# Fitting a minibinder to a Methylobacterium DUF6616 protein

How does a protein grip a surface made largely of helices, where small alanines and serines lie among oily leucines and charged side chains? It must cover nonpolar atoms closely without crowding them, and leave charged groups with either water or a partner. That is the problem posed by this site on a DUF6616 family protein from an unclassified Methylobacterium.

The target sequence: MSHYLIELYTAKPAWLALSQDEREHFLSAIDSAMPLLSKAGVEPMTFGRVDPSQRHPASHSFYAVWRCRDEAALEALVSGIAQSGWHDHFDTINACGEGVGLIDHLSQLGDLA

The starting design, a 79-residue minibinder: MEKKYENMSAEELYEEFKEIFEDDFEELIELLEEFRKSKTKKEFKEIFEEMEKLVDGYSPEDILILLYFLMVNYAFRKN

The two are predicted to dock like this:
Amino acid sequence: MSHYLIELYTAKPAWLALSQDEREHFLSAIDSAMPLLSKAGVEPMTFGRVDPSQRHPASHSFYAVWRCRDEAALEALVSGIAQSGWHDHFDTINACGEGVGLIDHLSQLGDLA
Amino acid sequence: MEKKYENMSAEELYEEFKEIFEDDFEELIELLEEFRKSKTKKEFKEIFEEMEKLVDGYSPEDILILLYFLMVNYAFRKN
Repeated sequence: MSHYLIELYTAKPAWLALSQDEREHFLSAIDSAMPLLSKAGVEPMTFGRVDPSQRHPASHSFYAVWRCRDEAALEALVSGIAQSGWHDHFDTINACGEGVGLIDHLSQLGDLA
Repeated sequence: MEKKYENMSAEELYEEFKEIFEDDFEELIELLEEFRKSKTKKEFKEIFEEMEKLVDGYSPEDILILLYFLMVNYAFRKN
């Protein structure tokens, strides 16, 4: 069963202090790693800016959605990001877990005690 | 239940990486060191293409170890 990582994040002073070349090197490394990520069962689904004009907006600037093959891939991604130094550069919160379809999710909500 | 990656020391990760990749271990280490020293998009692309070829035939779980090792040791450049 697929697992998901949803990230919300905002750049920190450490990221803003990097030169354009340093930022590009890091970002290009991510882009270059995409086929390896897919082989490891980690799929980048979508990314974007948080739209602050919508109701109940997150305070963060960006979002990312990742789909992982299984729990092991999710744990590796979450732990790897944490160990990479990402959190020194981006103030990030995560939501992650096993995905379900809408009908099953409605049952999860209805069954709350 | 203990999560495998979160509880892995640097020494344990290195030894598992070596055990999993056996004959390919030294070439993978060379590629990772090339990645650490690289300065251009073209170099990054070439290195990851070689990594992808070298790990062709490994399980996704084994390739996760390579990805994790890369993230822990190489994601942000340290001098």

All structures and binding outcomes here come from computation, not from measurement. Each trial makes one or more substitutions in the working design, the best so far, and is compared with it.

## The central helices and the binder's ends

Q: Trial 1 combines K3E, F48L and F76M. What follows from reversing a charge and replacing two aromatic rings?

A: The variant ranks far worse, so the starting design stays. In that design, binder Lys3 lies against target Glu75, and Phe48 in binder helix 3 covers target Ser32, Ala33 and Leu36. Phe76, in the binder's tail, nestles among target residues including Trp15, Phe26, Trp86 and His89. The variant cannot be placed reliably, so its contacts are unknown. Charge repulsion and lost ring surface are plausible causes, but no substitution can be singled out.

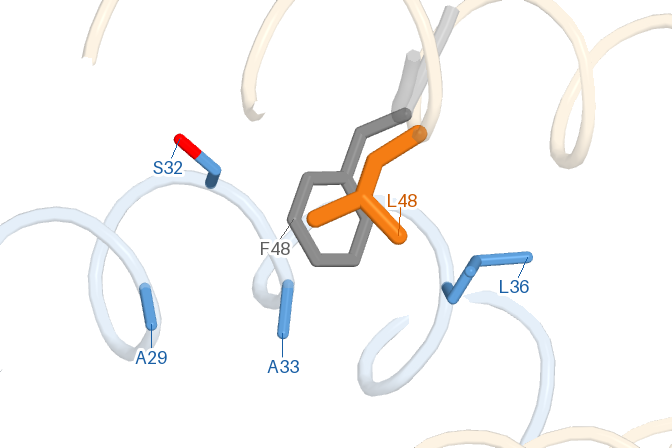
F48L is shown with the old side chain in gray, the new one in orange, and target Ala29, Ser32, Ala33 and Leu36 in blue. In every panel, a dashed line is a polar contact in that particular model; the text goes by what most predictions agree on, which may be fewer bonds.

Q: Trial 2 makes A75G, just past binder helix 4. How much does one methyl group matter?

A: This is expected to be a much stronger binder, and it becomes the working design. The alanine rests against target Ser84, whereas glycine only grazes it. Elsewhere, binder Lys4 gains a backbone hydrogen bond to target Glu75. These contacts hardly explain so large a gain. Perhaps glycine's flexible backbone lets the neighboring Phe76 settle more comfortably.

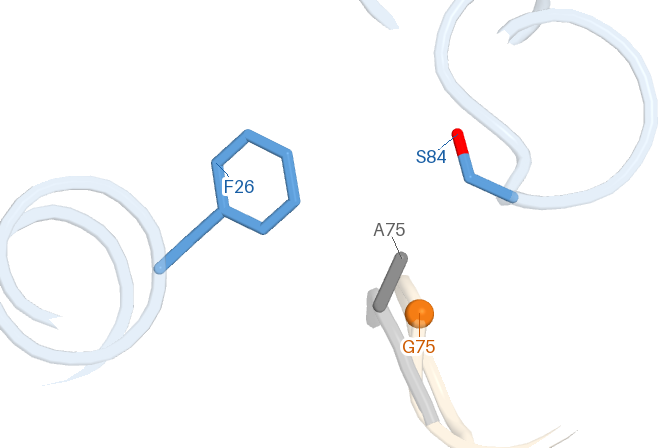
A75G appears with target Phe26 and Ser84.

Q: What does trial 3 do by shortening a nonpolar side chain in binder helix 4 with L67V?

A: It ranks better, and the valine is carried forward. Leucine touches target Leu37 and Ala40; valine keeps both and adds Leu36. Binder Glu52 also comes against target Pro35 and Leu36, suggesting that the smaller side chain lets the helices fit more closely.

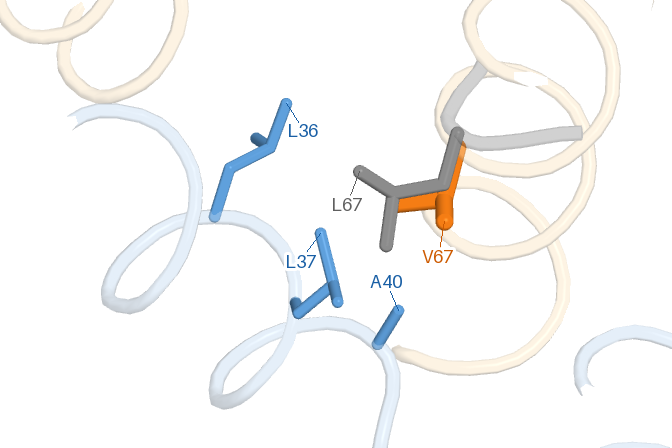
L67V is drawn with target Leu36, Leu37 and Ala40.

Q: Trial 4 makes E52D in binder helix 3. What happens when the same charge has a shorter reach?

A: The ranking is about the same, and the working design is unchanged. Glutamate lies along target Pro35, Leu36 and Lys39. Aspartate keeps only Lys39, adding a salt bridge and a backbone hydrogen bond to it, while binder Arg77 leaves target His25. The polar gains may simply offset the lost packing.

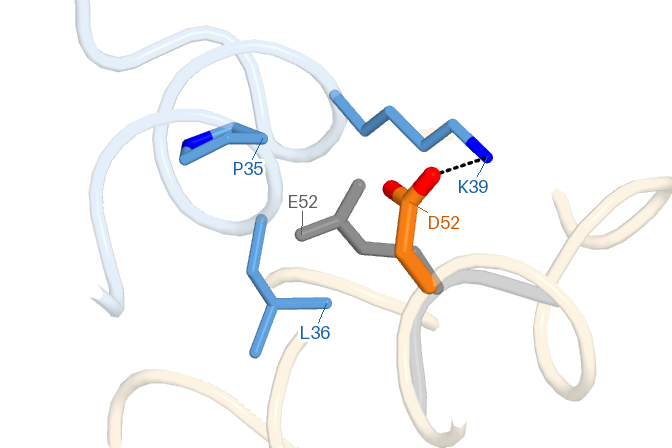
E52D is shown beside target Pro35, Leu36 and Lys39.

Q: In trial 5, E52D returns alongside M1S at the binder's N-terminus and F44V in helix 3. How does the combination fare?

A: A stronger binder is expected, and all three substitutions enter the working design. Binder Ser1 loses methionine's faint touch on target Glu71, and Asp52 again pairs with target Lys39. Binder Val44 keeps target Ser28 and Ala29 but gives up His25, which now meets binder Phe35 and hydrogen-bonds to binder Ser38. Binder Phe48 extends to target Ala29, and binder Glu6 no longer sits near the like charge of target Glu75, although binder Val67 loses target Ala40.

Since E52D alone changes little, one inference is that removing the ring at position 44 makes room for its neighbors. The trial does not isolate that effect.

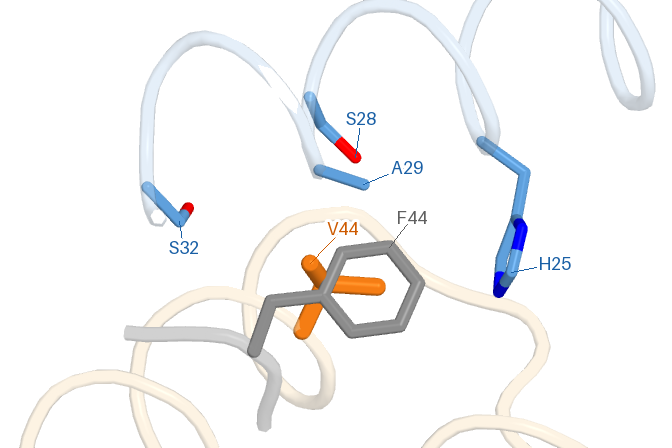
F44V appears with target His25, Ser28, Ala29 and Ser32.

Q: Trial 6 makes the same exchange one helical turn along, F48V. What does valine do here?

A: It ranks far worse and is dropped. The ring spans target Ala29, Ser32, Ala33 and Leu36, but valine reaches only Ser32 and Leu36. Binder Met51 and Asp52 pick up target Leu36, while binder Phe35, Val44 and Ile63 lose target His25, Ser28 and Leu36, respectively. The small target residues probably form a shallow floor that takes a broad side chain to cover.

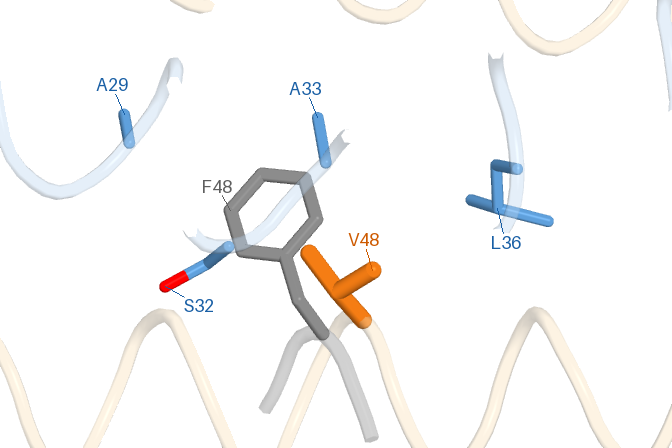
F48V is drawn with target Ala29, Ser32, Ala33 and Leu36.

## Along binder helix 4

Q: With M71F, trial 7 exchanges a flexible chain for a ring. Does the prediction move?

A: Hardly: the variant ranks about the same, and methionine stays. Phenylalanine keeps the contacts with target Leu77 and Gly80 and adds Ile81, but binder Tyr68 loses its hydrogen bond to target Gln83. The two effects may cancel.

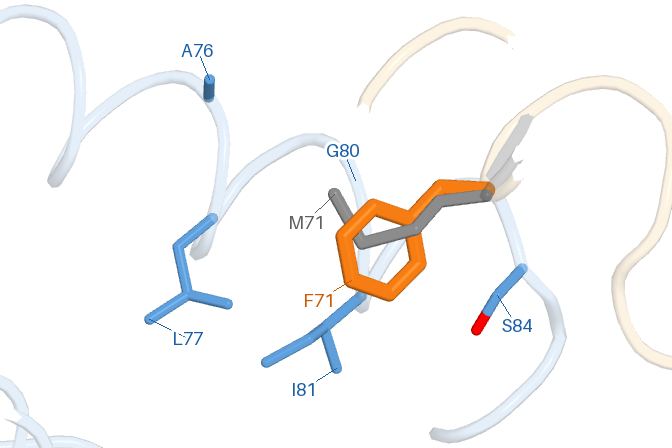
M71F is shown among target Ala76, Leu77, Gly80, Ile81 and Ser84.

Q: Trial 8 puts a charge at a nonpolar position with L64K. How is it received?

A: The design is expected to bind about as well as before, and leucine is retained. Leucine meets target Ala40, Ala73 and Ala76, while lysine meets Ala40, Ala72 and Ala73. Some nearby contacts lapse, including that of binder Ile63 with target Leu36. Lysine's hydrocarbon stem can plausibly stand in for leucine while its charged tip stays in water.

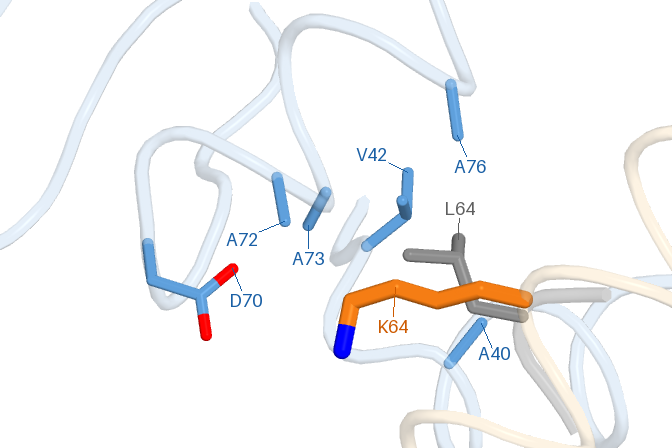
L64K appears with target residues including Ala40, Ala72, Ala73 and Ala76.

Q: What comes of shortening another acid, E61D, in trial 9?

A: It ranks level with the working design and is not adopted. Either acid forms a salt bridge with target Arg69, although aspartate also lies near the negative charge of target Asp70. The preserved pairing may be why little changes.

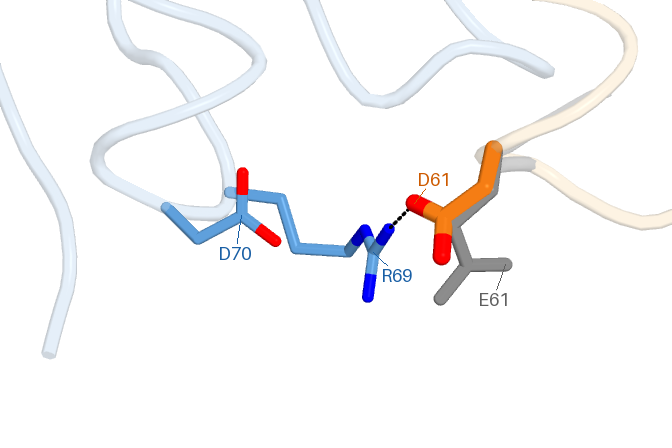
E61D is drawn with target Arg69 and Asp70.

## The binder's loops and helix 3

Q: Trial 10 swaps one polar loop residue for another with S9N. What is the effect?

A: Predicted binding is essentially unchanged, so serine stays. Neither side chain makes lasting contact with the target, which probably leaves the interface indifferent to the choice.

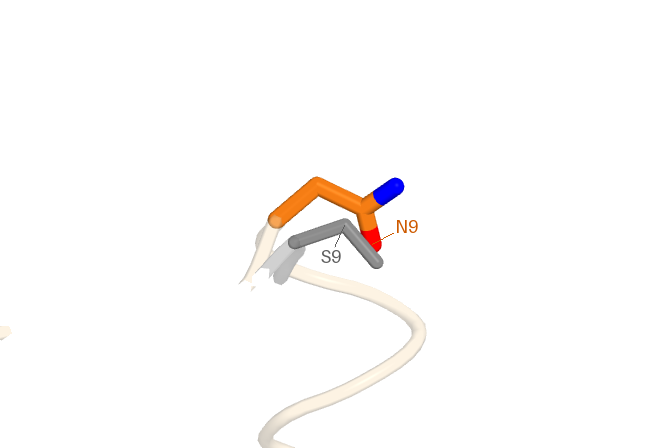
S9N is shown with no target residue close enough to draw.

Q: And if trial 11 removes a positive charge from the binder's tail with K78N?

A: The ranking holds steady, and lysine remains. It hydrogen-bonds to the backbone of target Gln83, whereas asparagine finds no stable partner on the target. Such a bond near a chain end may be worth little because water can replace it.

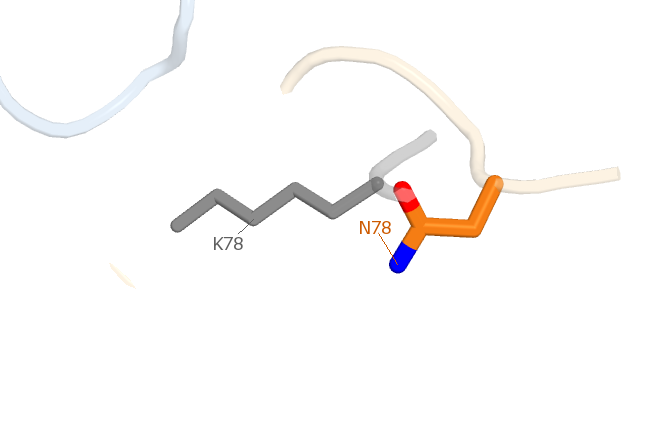
K78N is shown with the old binder laid onto the new pose and no target residue near enough to draw.

Q: Trial 12 returns to helix 3 with F48I. How does a side chain one carbon larger than valine compare with the ring?

A: The variant is expected to be a much weaker binder, and phenylalanine is kept. Isoleucine reaches target Ser32, Ala33 and Leu36 but misses Ala29. Binder Phe35, Val44 and Ile63 lose the same partners as with valine, and a new salt bridge from binder Arg77 to target Asp88 does not compensate. Being nonpolar seems insufficient here; the ring's reach and flat shape probably matter.

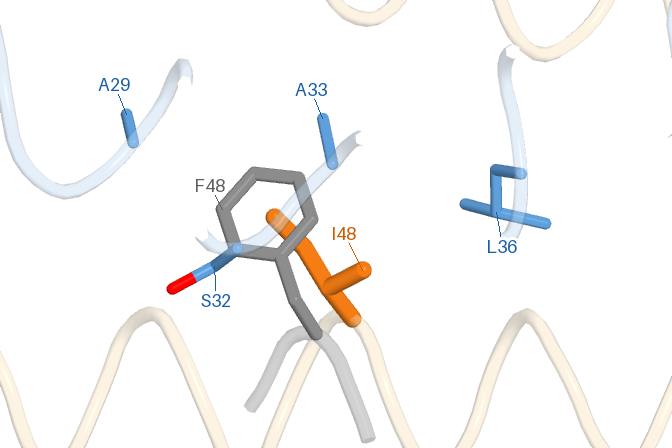
F48I appears with target Ala29, Ser32, Ala33 and Leu36.

Q: Trial 13 neutralizes an acid near the binder's N-terminus with E2N. Does that charge count?

A: The variant ranks neither better nor worse and is set aside. Both residues only brush target Glu75, so there is probably little repulsion to relieve. Binder Tyr68 loses its hydrogen bond to target Gln83 without evident cost.

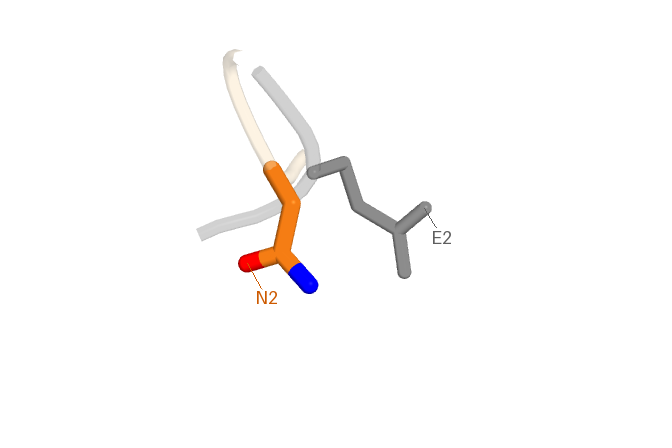
E2N is shown with no target residue within drawing distance.

## The ends of binder helices 4 and 3

Q: Trial 14 combines P60E at the start of helix 4, M71F near its end and Y74L just beyond. What do they do together?

A: They rank far worse, and none is carried forward. Binder Glu60 keeps proline's contact with target Ala40 and adds a salt bridge to Arg69. Binder Phe71 adds target Leu37 and Ile81, and Leu74 reaches target Phe26 where tyrosine has no lasting contact.

Yet binder Phe35, Val44 and Ile63 lose the same partners as in trials 6 and 12. The local gains may shift the binder away from its fit elsewhere. M71F alone is neutral, so the cost could lie in either of the other substitutions or in the combination.

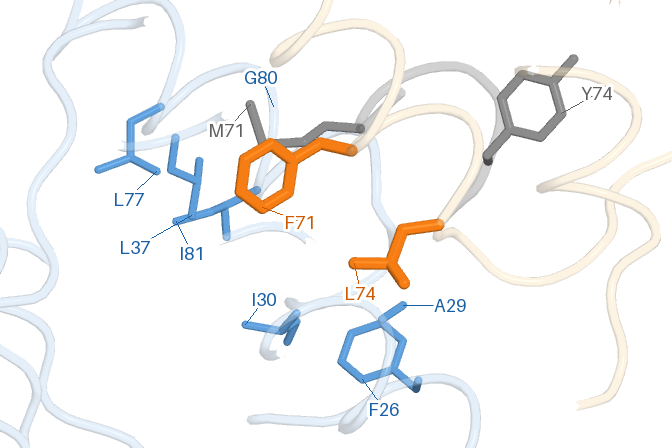
M71F and Y74L are drawn with target residues including Phe26, Leu37, Leu77, Gly80 and Ile81.

Q: What if only the proline changes, with P60Y in trial 15?

A: The result ranks about the same, so proline stays. Tyrosine still touches target Ala40, and it both leans on and hydrogen-bonds to target Arg69. There appears to be room for a ring, though the contacts do not explain why it brings no gain.

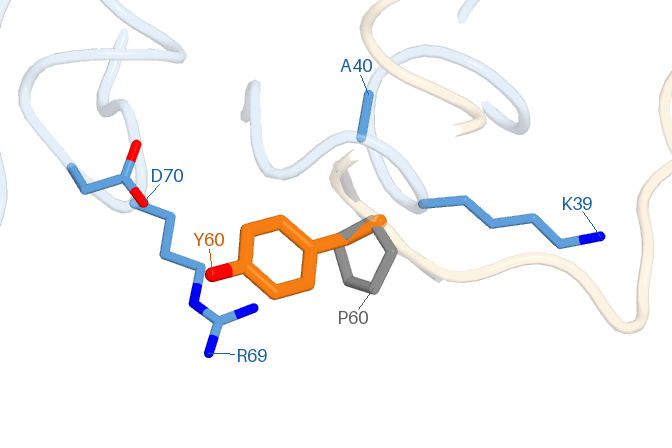
P60Y appears with target Lys39, Ala40, Arg69 and Asp70.

Q: Trial 16 adds a carbon early in helix 3 with V44I. How does the extra bulk sit?

A: No real change in binding is expected, and valine is kept. Isoleucine holds target Ser28 and trades Ala29 for His25, while binder Lys41 loses target Ser28. This looks like an even exchange between similar branched side chains.

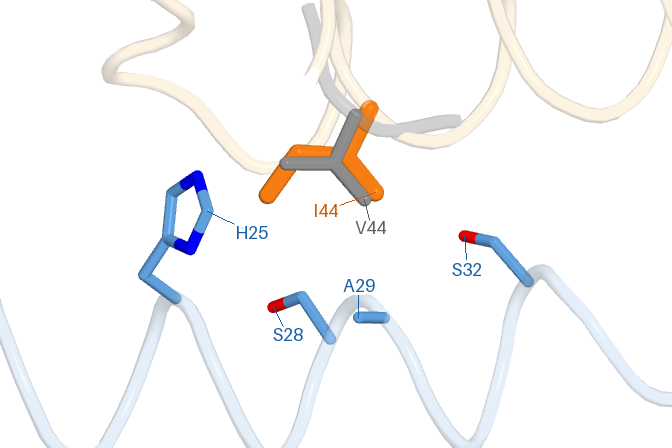
V44I is shown with target His25, Ser28, Ala29 and Ser32.

Q: Trial 17 makes K41Q, also early in helix 3. What happens when an amide replaces the charge?

A: It ranks on a par with the working design, which keeps its lysine. Both side chains lie against target Ser28, suggesting that this contact does not need a positive charge.

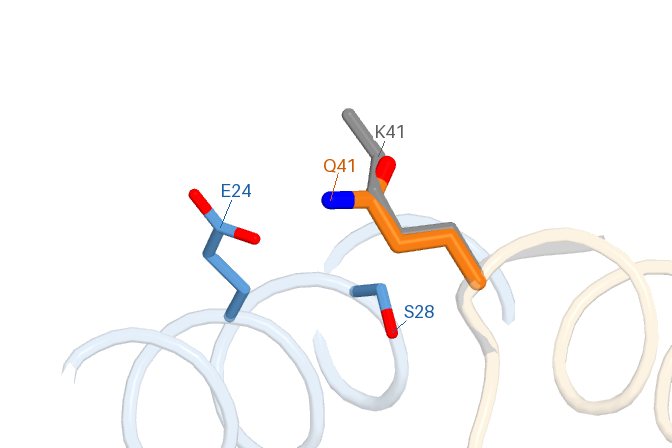
K41Q is drawn with target Glu24 and Ser28.

## The whole interface

The best design overall is the one from trial 5, carrying M1S, F44V, E52D, L67V and A75G. It ranks far better than the start, and its interface is predicted with confidence.

Its sequence: SEKKYENMSAEELYEEFKEIFEDDFEELIELLEEFRKSKTKKEVKEIFEEMDKLVDGYSPEDILILVYFLMVNYGFRKN

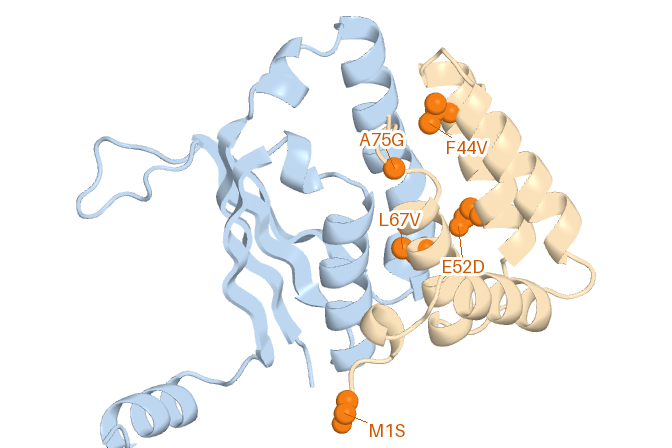
The final complex shows the target in pale blue and the binder in pale orange, with side chains that differ from the start as orange spheres.

The predictions favor a broad aromatic side chain at binder position 48, lying across target Ala29, Ser32, Ala33 and Leu36. They favor small residues at two other positions: glycine at 75, and valine at 67 against target Leu36 and Leu37. At binder position 44, valine and isoleucine serve about equally. Binder Phe76 sits among target Trp15, Phe26, Trp86 and His89 and seems worth keeping, although it is never changed alone.

Binder Ile63, Leu66, Tyr68 and Met71 supply further modelled packing, while acids at 52 and 56 pair with target Lys39 and an acid at 61 pairs with target Arg69. Binder positions 2, 9, 41, 60, 64 and 78 tolerate the single substitutions tried.

The predictions disfavor smaller branched residues at position 48, the combination of K3E, F48L and F76M, and that of P60E, M71F and Y74L. An added salt bridge or hydrogen bond does not reliably improve predicted binding here, so each local gain is best weighed against what the rest of the interface loses.